# Substitutions in an antibody Fv against an AlpA family phage regulatory protein

## Starting design

The target was an AlpA family phage regulatory protein from Neisseriaceae, possibly a single domain.

Target: MNQENLTAQEVADLLGIGRRTFLQNYATRPDFPDRIRISKKVQFWKSSEIAQWQDRHQEKRPKVEPV

Starting Fv: VH: QVQLPESGPRLVKPSETLSLTCSVSGEPINIGDLLWTWIRQHPGKGLEWIGNIYYNGRTNYSPSLKTRLTISIDTSKNQFYLRLNSATAADTAVYYCARVRPIGISPDGVEPQNEVWGQGTTVTVSS VL: DIVMTQSPLSLPVTPGEPASISCRSSQSLLSSYGLNLLDWYLQKPGQSPQLLIYLASNRASGVPDRFSGSGSGTYFTLKISRVEAEDVGVYYCMQDYQDESTFGQGTKVEIK

In silico complex, binder last:
């Protein structure tokens, strides 16, 4: 990733959804990474935490040993 | 575009509750990062920040007003409210509501900040 | 509470000349992320306040480039490079370092 801090719009773009949808339906989820608030007027998300959240929601096939 | 008309009684008697409504048009109030704010300006004086509320009900209040102050939000009516109990003549002011969009930072820089202010409503506290 | 002190409180100006307003905070407004949490507002006669400068030095949308903000920590300056008649009004600094914001007392700019 070429960014460490993501704006709300950038997180939404990364997830392939609208900014409002992100803020209302994803940012509010208990399992979604918390935003960092520098102040009540300045916020961001860390790209590494968003990536980890996406990885946890990836469907992984069961590992099968070779026959 | 976004507009924030303030409304409520223009005359309030001492000891009564000062109650104002900010009606939000042009966007939903429940966008989950917006900061809904009350500010006042006493006659011939400067601006005083009163407090703010987020769409989820979290508040920040001026310490000098905190014991008398309630700010609330009704997302179904697209409105947020100011209640100031035990009004005195010192609460006579022009009251403004404002919407503040928090900005993000990224390697590309700082997002543009935009604020929208209402036109203000005068409240007089007098017997 | 963070106290914001502006100087001067009254600033008579001649159109075409520069103007400068200072704002001092009782404690540093520099965040751990290197941002100065200080905004400037203008209230023109008969109007609602409007944001001019945010985070000490960034112009808000539509604000002419004759306005500039600078400073860090506890001392901040708003400059108007060439004052125009439409620039009259009261200028306020405001801190957002704390959740409980505070305004300076204002600087009234008027044509002399």
């Amino acid at each position: 990733m070429n960014q460490e801090n993501l704006t709300a719009q950038e997180v939404a773009d990364l997830l392939g959804i609208g900014r409002r949808t992100f803020l209302q339906n994803y940012a509010t989820r208990p399992d979604f990474p918390d935003r960092i608030r520098i102040s009540k007027k300045v916020q961001f998300w860390k790209s590494s935490e968003i990536a980890q959240w996406q990885d946890r929601h990836q469907e992984k096939r069961p590992k099968v040993e070779p026959v | 575009q976004v507009q924030l008309p303030e409304s409520g009684p223009r005359l309030v008697k001492p000891s009564e509750t000062l109650s104002l409504t900010c009606s939000v048009s042009g966007e939903p109030i429940n966008i989950g990062d917006l900061l809904w704010t009350w500010i006042r300006q006493h006659p011939g004086k400067g601006l005083e920040w009163i407090g703010n509320i987020y769409y989820n009900g979290r508040t920040n209040y001026s310490p000098s007003l905190k014991t008398r102050l309630t700010i609330s939000i009704d997302t179904s009516k697209n409105q947020f409210y100011l209640r100031l109990n035990s009004a005195t003549a010192a609460d006579t002011a022009v009251y403004y509501c404002a919407r503040v969009r928090p900005i993000g930072i990224s390697p590309d820089g700082v997002e543009p900040q935009n604020e929208v202010w209402g036109q203000g409503t005068t409240v007089t506290v007098s017997s | 509470d963070i106290v914001m002190t502006q100087s001067p409180l009254s600033l008579p100006v001649t159109p075409g000349e520069p103007a400068s307003i200072s704002c001092r905070s009782s404690q540093s407004l520099l965040s751990s992320y290197g941002l100065n949490l200080l905004d400037w507002y203008l209230q023109k006669p008969g109007q609602s306040p409007q944001l001019l400068i945010y985070l000490a030095s960034n112009r808000a949308s539509g604000v002419p480039d004759r306005f500039s903000g600078s400073g860090s920590g506890t001392y901040f300056t708003l400059k108007i490079s060439r004052v125009e008649a439409e620039d009259v009004g009261v200028y306020y600094c405001m801190q957002d370092y704390q959740d409980e914001s505070t305004f300076g007392q204002g600087t009234k700019v008027e044509i002399k």

Structures and binding changes alike came from a computational model, and none was measured. H: and L: mark the antibody's heavy and light chains, each numbered sequentially; unprefixed residues belong to the target.

The Fv sat over the target's K40–K41 loop and its flanking strands. In CDR-H3, H:I103 paired backbone to backbone with K41 and Q43. K41 formed salt bridges with H:E115, L:D39 and L:D96, while CDR-H1 reached the helix carrying R19, R20 and L23. This design was the first running best.

## Round 1: H:D33E + H:G104N + H:I105L + H:Q113R

H:D33 had bridged to R19 and contacted L23 and Q43. In CDR-H3, H:I105 lay against V42, H:G104 grazed T7 and Q43, and H:Q113 grazed K41.

Judged against the running best, the set conferred greatly diminished predicted binding and was dropped. No reliable pose emerged, leaving the cause unresolved.

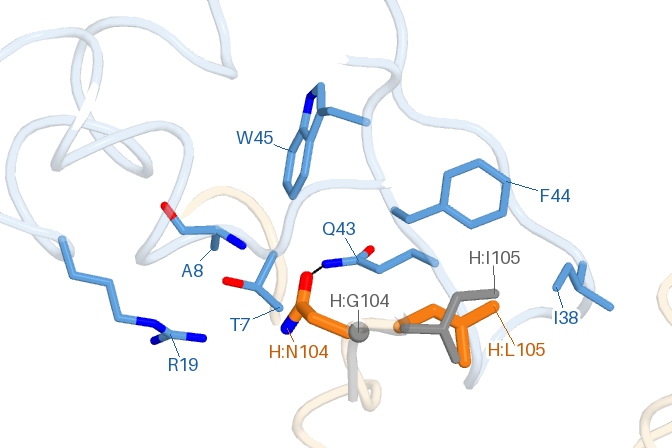
H:I105L and H:G104N near T7, Q43 and F44, with old side chains gray, new ones orange and target residues blue. In every panel, a dashed line is a polar contact in that particular model; the text counts only contacts that most of the models share.

## Round 2: L:S31D + L:D39N + L:S101F

L:S31 had brushed I38, L:D39 had paired with K41, and L:S101 had hydrogen-bonded to K40.

Predicted affinity was flagged sharply down, and the variant was discarded. The model could not place it confidently. Removing polar partners from both lysines was a plausible cause.

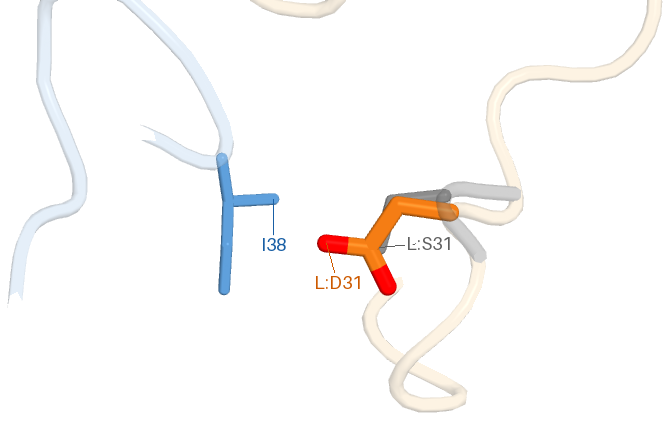
L:S31D beside I38, overlaid on the earlier design's pose.

## Round 3: H:I31L + H:R101H + H:I103V + H:S106L

H:I31 had rested on R20, and H:R101 against the like-charged R19. H:I103 supplied backbone pairing, and H:S106 bonded to E10.

In the modelled complex, the change was roughly affinity-neutral, so the running best stayed. H:V103 kept the pairing, H:L31 added L23, and H:H101 eased away from R19. H:L106 traded the E10 bond for packing on T7. Gains and losses may have cancelled.

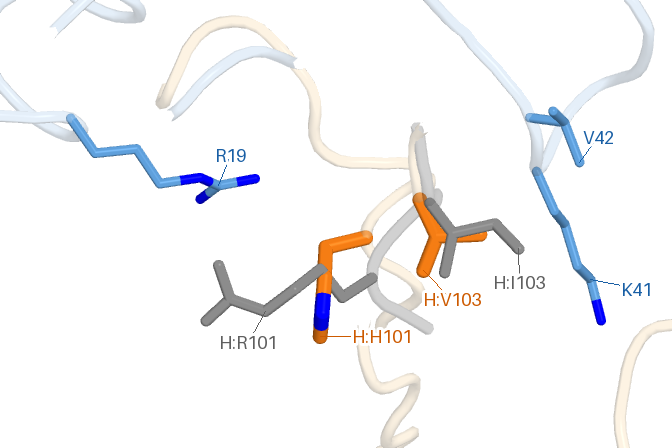
H:I103V and H:R101H with R19, K41 and V42.

## Round 4: H:Y54R + L:L35Y + L:L55V + L:D96L

H:Y54 had skimmed R37 and K40, and L:L35 had skimmed I38 and V42. L:L55 leaned on V42, and L:D96 bridged to K41.

All told, the variant was predicted to bind far more weakly and was set aside. Its pose was uncertain, but adding a cation and removing an acid probably suited this basic patch poorly.

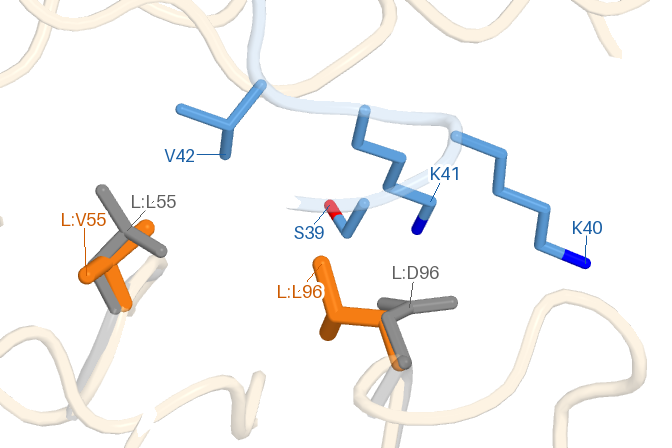
L:D96L and L:L55V near K40, K41 and V42, overlaid on the earlier design's pose.

## Round 5: H:N30K + H:V100F + L:Y33E + L:L35D

H:N30 had bonded to Q24, and H:V100 had pressed against K41. In CDR-L1, L:Y33 covered I38 and F44, with L:L35 lightly touching I38 and V42.

Predicted binding went down steeply, and nothing was kept. No dependable pose resulted; placing acids against hydrophobic side chains may have contributed.

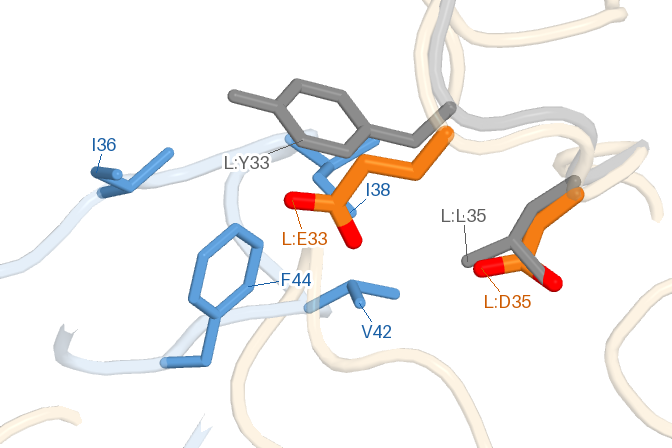
L:Y33E and L:L35D near I38, V42 and F44, overlaid on the earlier design's pose.

## Round 6: H:G32D + H:Y55S + H:I103V + H:G104R

H:G32 had made marginal contact with L23 and R35, H:Y55 with T28, and H:G104 with T7 and Q43. H:I103 paired with the target backbone.

Against the running best, predicted binding was greatly diminished, and the set was dropped without a settled pose. H:I103V had been tolerated in round 3, so suspicion fell on the others, including the glycine replacements, which could have strained their loops.

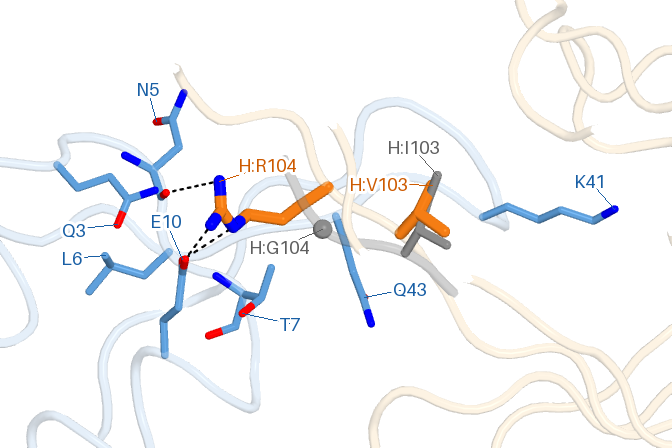
H:G104R and H:I103V near T7, K41 and Q43.

## Round 7: H:Y54F + H:R101K + H:P102I + L:D99T

H:Y54 had only grazed R37 and K40, and H:R101 lay against R19. H:P102 contacted K41 and Q43, while L:D99 bonded to K40 through its backbone.

Predicted affinity was flagged up, and all four substitutions entered the running best. H:F54 settled against K40, H:I102 added V42, and L:T99 kept the backbone bond. H:K101 remained near R19, which gained a salt bridge from H:E111. H:I105 now paired with the Q43 backbone. Replacing proline may have let CDR-H3 fit the strand better, though no substitution was isolated.

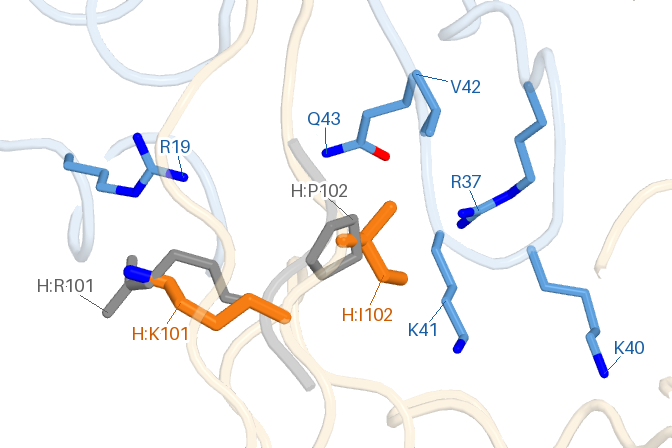
H:P102I and H:R101K with R19, K41, V42 and Q43.

## Round 8: H:G104A + H:I105Y + H:D108H + L:Q98D

H:G104 had brushed T7 and Q43, while H:I105 lay on I38 and F44. H:D108 sat near the like-charged E10, and L:Q98 skimmed K40.

For the complex, the change was predicted to reduce affinity and was not retained. H:A104 met T7 and H:H108 bonded to E4, but H:Y105 lost F44. That loss, along with the vanished H:S106–E10 bond and L:D96–K40 salt bridge, perhaps outweighed the gains.

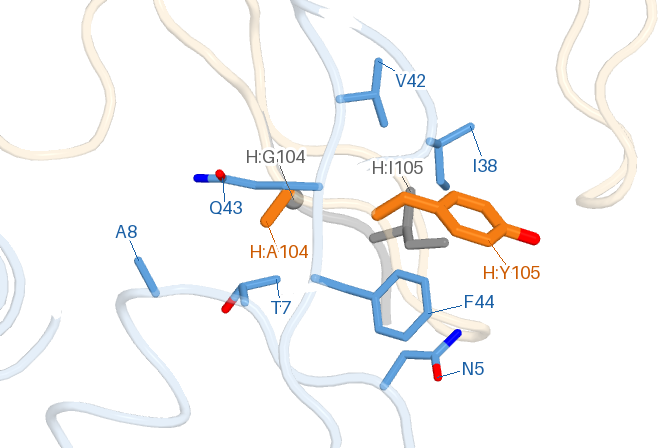
H:I105Y and H:G104A with T7, I38, Q43 and F44.

## Round 9: H:N56D + H:P107K + L:A60V

H:P107, in CDR-H3, had rested against E4. Neither H:N56 nor L:A60 had a stable target contact.

All told, the variant was predicted to bind more strongly and became the running best. H:K107 still lay against E4, and the other two remained out of steady contact. The contacts did not explain the gain, although a lysine near E4 offered complementary charge.

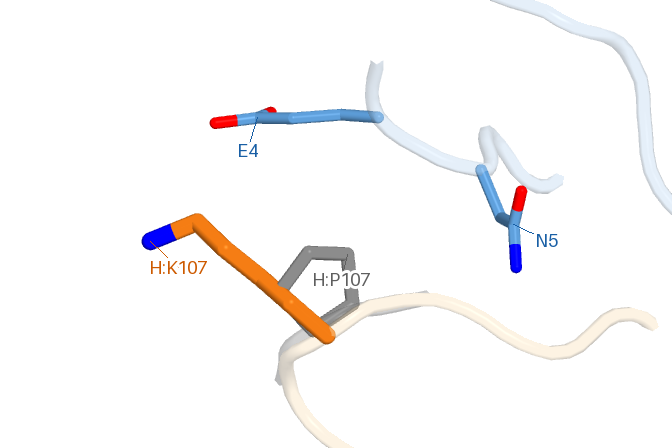
H:P107K with E4 and N5.

## Round 10: H:K101D + H:I105T + L:T99W + L:S101D

H:K101 had sat near R19. H:I105 covered V42 and F44 and paired with Q43, while L:T99 and L:S101 bonded to K40.

Predicted binding fell sharply, and the set was discarded. L:D101 gained a K40 salt bridge and L:W99 packed against R37 and K40, but H:D101 only grazed R19. The smaller, polar H:T105 lost both packing and backbone pairing, which probably cost more than the new contacts supplied.

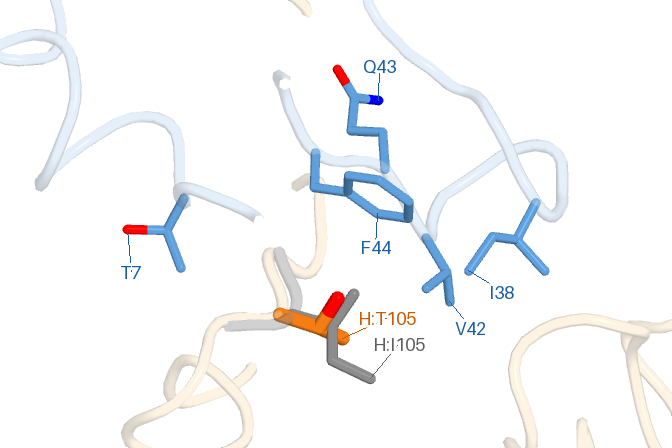
H:I105T with V42, Q43 and F44.

## Round 11: H:L35S + H:R58S + H:D108N + L:S31D

H:L35 had leaned on K40, and L:S31 had brushed I38. H:R58 and H:D108 each faced a like charge, R37 and E10 respectively.

Judged against the running best, the set conferred improved predicted binding and was carried forward. H:N108 bonded to E10, while H:S58 only grazed R37. H:S35 drew back from K40, which H:W49 now contacted, and H:F54 and H:Y55 packed against R37 and R35. Relief of charge repulsion likely helped, despite the lost H:N52–K40 and L:D96–K41 links. L:D31 still only brushed I38, and its presence here argued against blaming it for round 2.

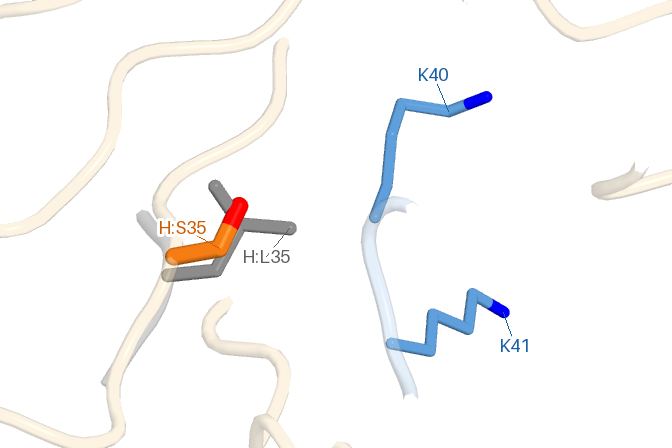
H:L35S with K40 and K41.

## Round 12: H:I102Q + H:E111Y + L:D39Q + L:D96Q

H:I102 had spanned K41 to Q43. H:E111, L:D39 and L:D96 had formed salt bridges with R19, K41 and K40, respectively.

Predicted affinity was flagged far down, and the variant was dropped. No trustworthy pose was found. Neutralizing these acids probably deprived the basic surface of its counter-charges.

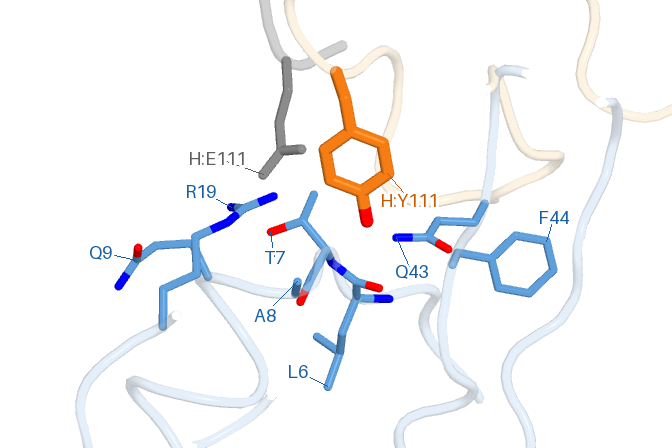
H:E111Y near T7 and R19, overlaid on the earlier design's pose.

## Round 13: H:I102Y + H:S106K + L:L37N + L:L55I

H:I102 had lain along K41 to Q43, and H:S106 had bonded to E10. L:L37 and L:L55 rested on S39 and V42.

In the modelled complex, the change was strongly affinity-reducing and was not kept. H:Y102 reached further, to R37 and K40, and L:N37 bonded to S39. However, H:K106 lost steady contact, L:I55 loosened from V42, and the H:I105–Q43 and H:N108–E10 bonds disappeared. The bulky ring may have displaced CDR-H3.

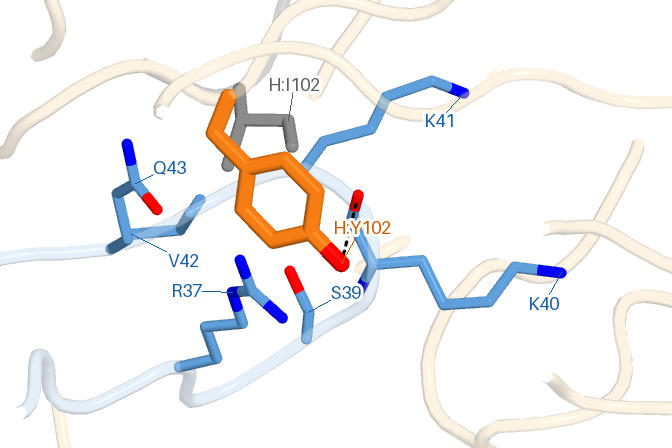
H:I102Y with R37, K40, K41, V42 and Q43.

## Round 14: H:S58N + H:E111S + L:L37F + L:L55Y

H:S58 had skimmed R37, while H:E111 contacted T7 and bridged to R19. The two light-chain leucines lay on S39 and V42.

All told, the variant was predicted to bind much more weakly and was set aside. H:N58 made no steady contact, and H:S111 lost the salt bridge. Both new rings met V42, but H:I102 and H:I105 lost their Q43 hydrogen bonds, suggesting crowding along the strand.

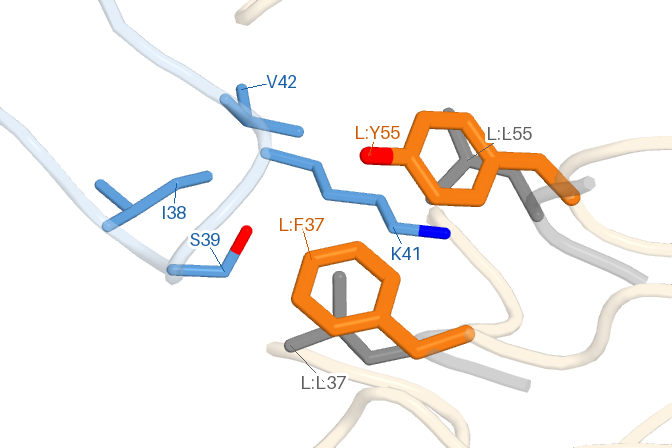
L:L37F and L:L55Y with S39, K41 and V42.

## Round 15: H:F54L + L:Y33K + L:L37F + L:E100R

H:F54 had covered R37 and K40, and L:Y33 had covered I38 and F44. L:L37 touched S39, and L:E100 grazed K40.

Predicted binding went down, and the running best stayed. L:F37 added I38 and V42, but H:L54 lost K40, L:K33 lost I38, and L:D96 gave up some of its hold on the lysine loop. Reduced aromatic coverage, and the positive L:R100 near K40, were plausible causes.

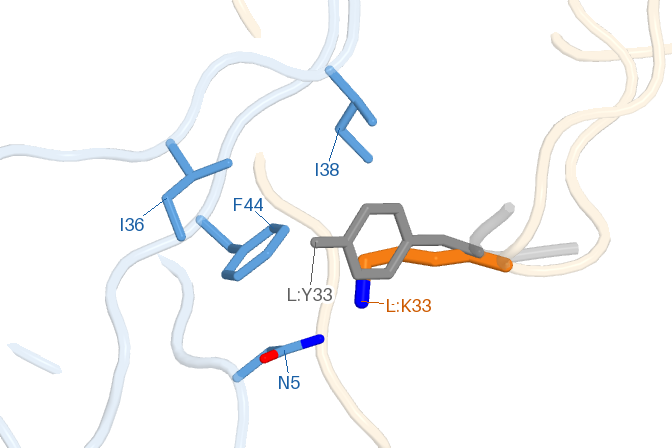
L:Y33K with I38 and F44.

## Round 16: H:F54Y + H:I103Y + L:D31V

H:F54 had lain against R37 and K40, H:I103 had paired with K41 and Q43, and L:D31 had brushed I38.

Against the running best, the set conferred greatly diminished predicted binding and was dropped. Yet H:Y54 kept its contacts, H:Y103 kept the pairing while adding packing on K41 and V42, and L:V31 settled on I38. The contacts did not account for the loss.

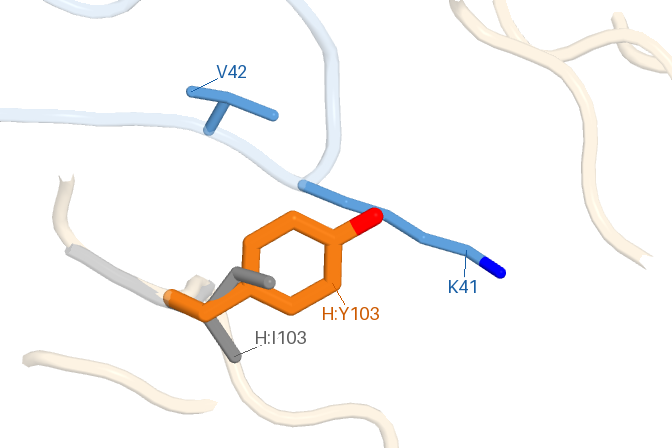
H:I103Y with K41 and V42.

## Overall best design

The round 11 design, combining the substitutions from rounds 7, 9 and 11, was best overall, with predicted binding far above the start.

Final Fv: VH: QVQLPESGPRLVKPSETLSLTCSVSGEPINIGDLSWTWIRQHPGKGLEWIGNIFYDGSTNYSPSLKTRLTISIDTSKNQFYLRLNSATAADTAVYYCARVKIIGISKNGVEPQNEVWGQGTTVTVSS VL: DIVMTQSPLSLPVTPGEPASISCRSSQSLLDSYGLNLLDWYLQKPGQSPQLLIYLASNRVSGVPDRFSGSGSGTYFTLKISRVEAEDVGVYYCMQDYQTESTFGQGTKVEIK

Its confidently modelled interface also showed H:D56–R37 and H:K107–E4 salt bridges, a possible explanation for round 9.

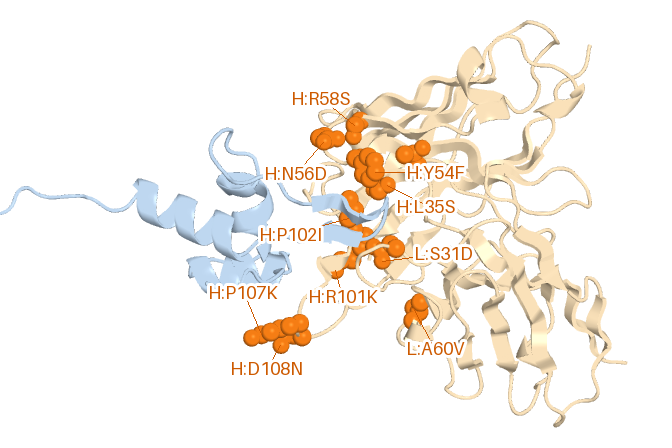
The final complex, with the target pale blue, the binder pale orange and side chains differing from the start as orange spheres.

## What this target wants from a binder

Substitutions were always tested in groups, so these preferences were inferred. The predictions favored a CDR-H3 that hydrogen-bonded along K41 to Q43, with isoleucines at H:102, H:103 and H:105 and glycine at H:104. They favored acids at H:33 and H:111 for R19, at H:56 for R37, and at H:115, L:39 and L:96 for K40 and K41.

Near the acidic E4 and E10, they favored lysine at H:107 and neutral hydrogen-bonding side chains at H:106 and H:108. Packing was best served by phenylalanine at H:54 against R37 and K40, tyrosine at L:33 against I38 and F44, and leucines at L:37 and L:55.

The predictions disfavored removing the salt-bridging acids, placing arginine near R37 or K40, and putting charges against I38 and F44. New aromatic rings along K41 to Q43 often added contacts, but every variant carrying one was predicted to bind more weakly.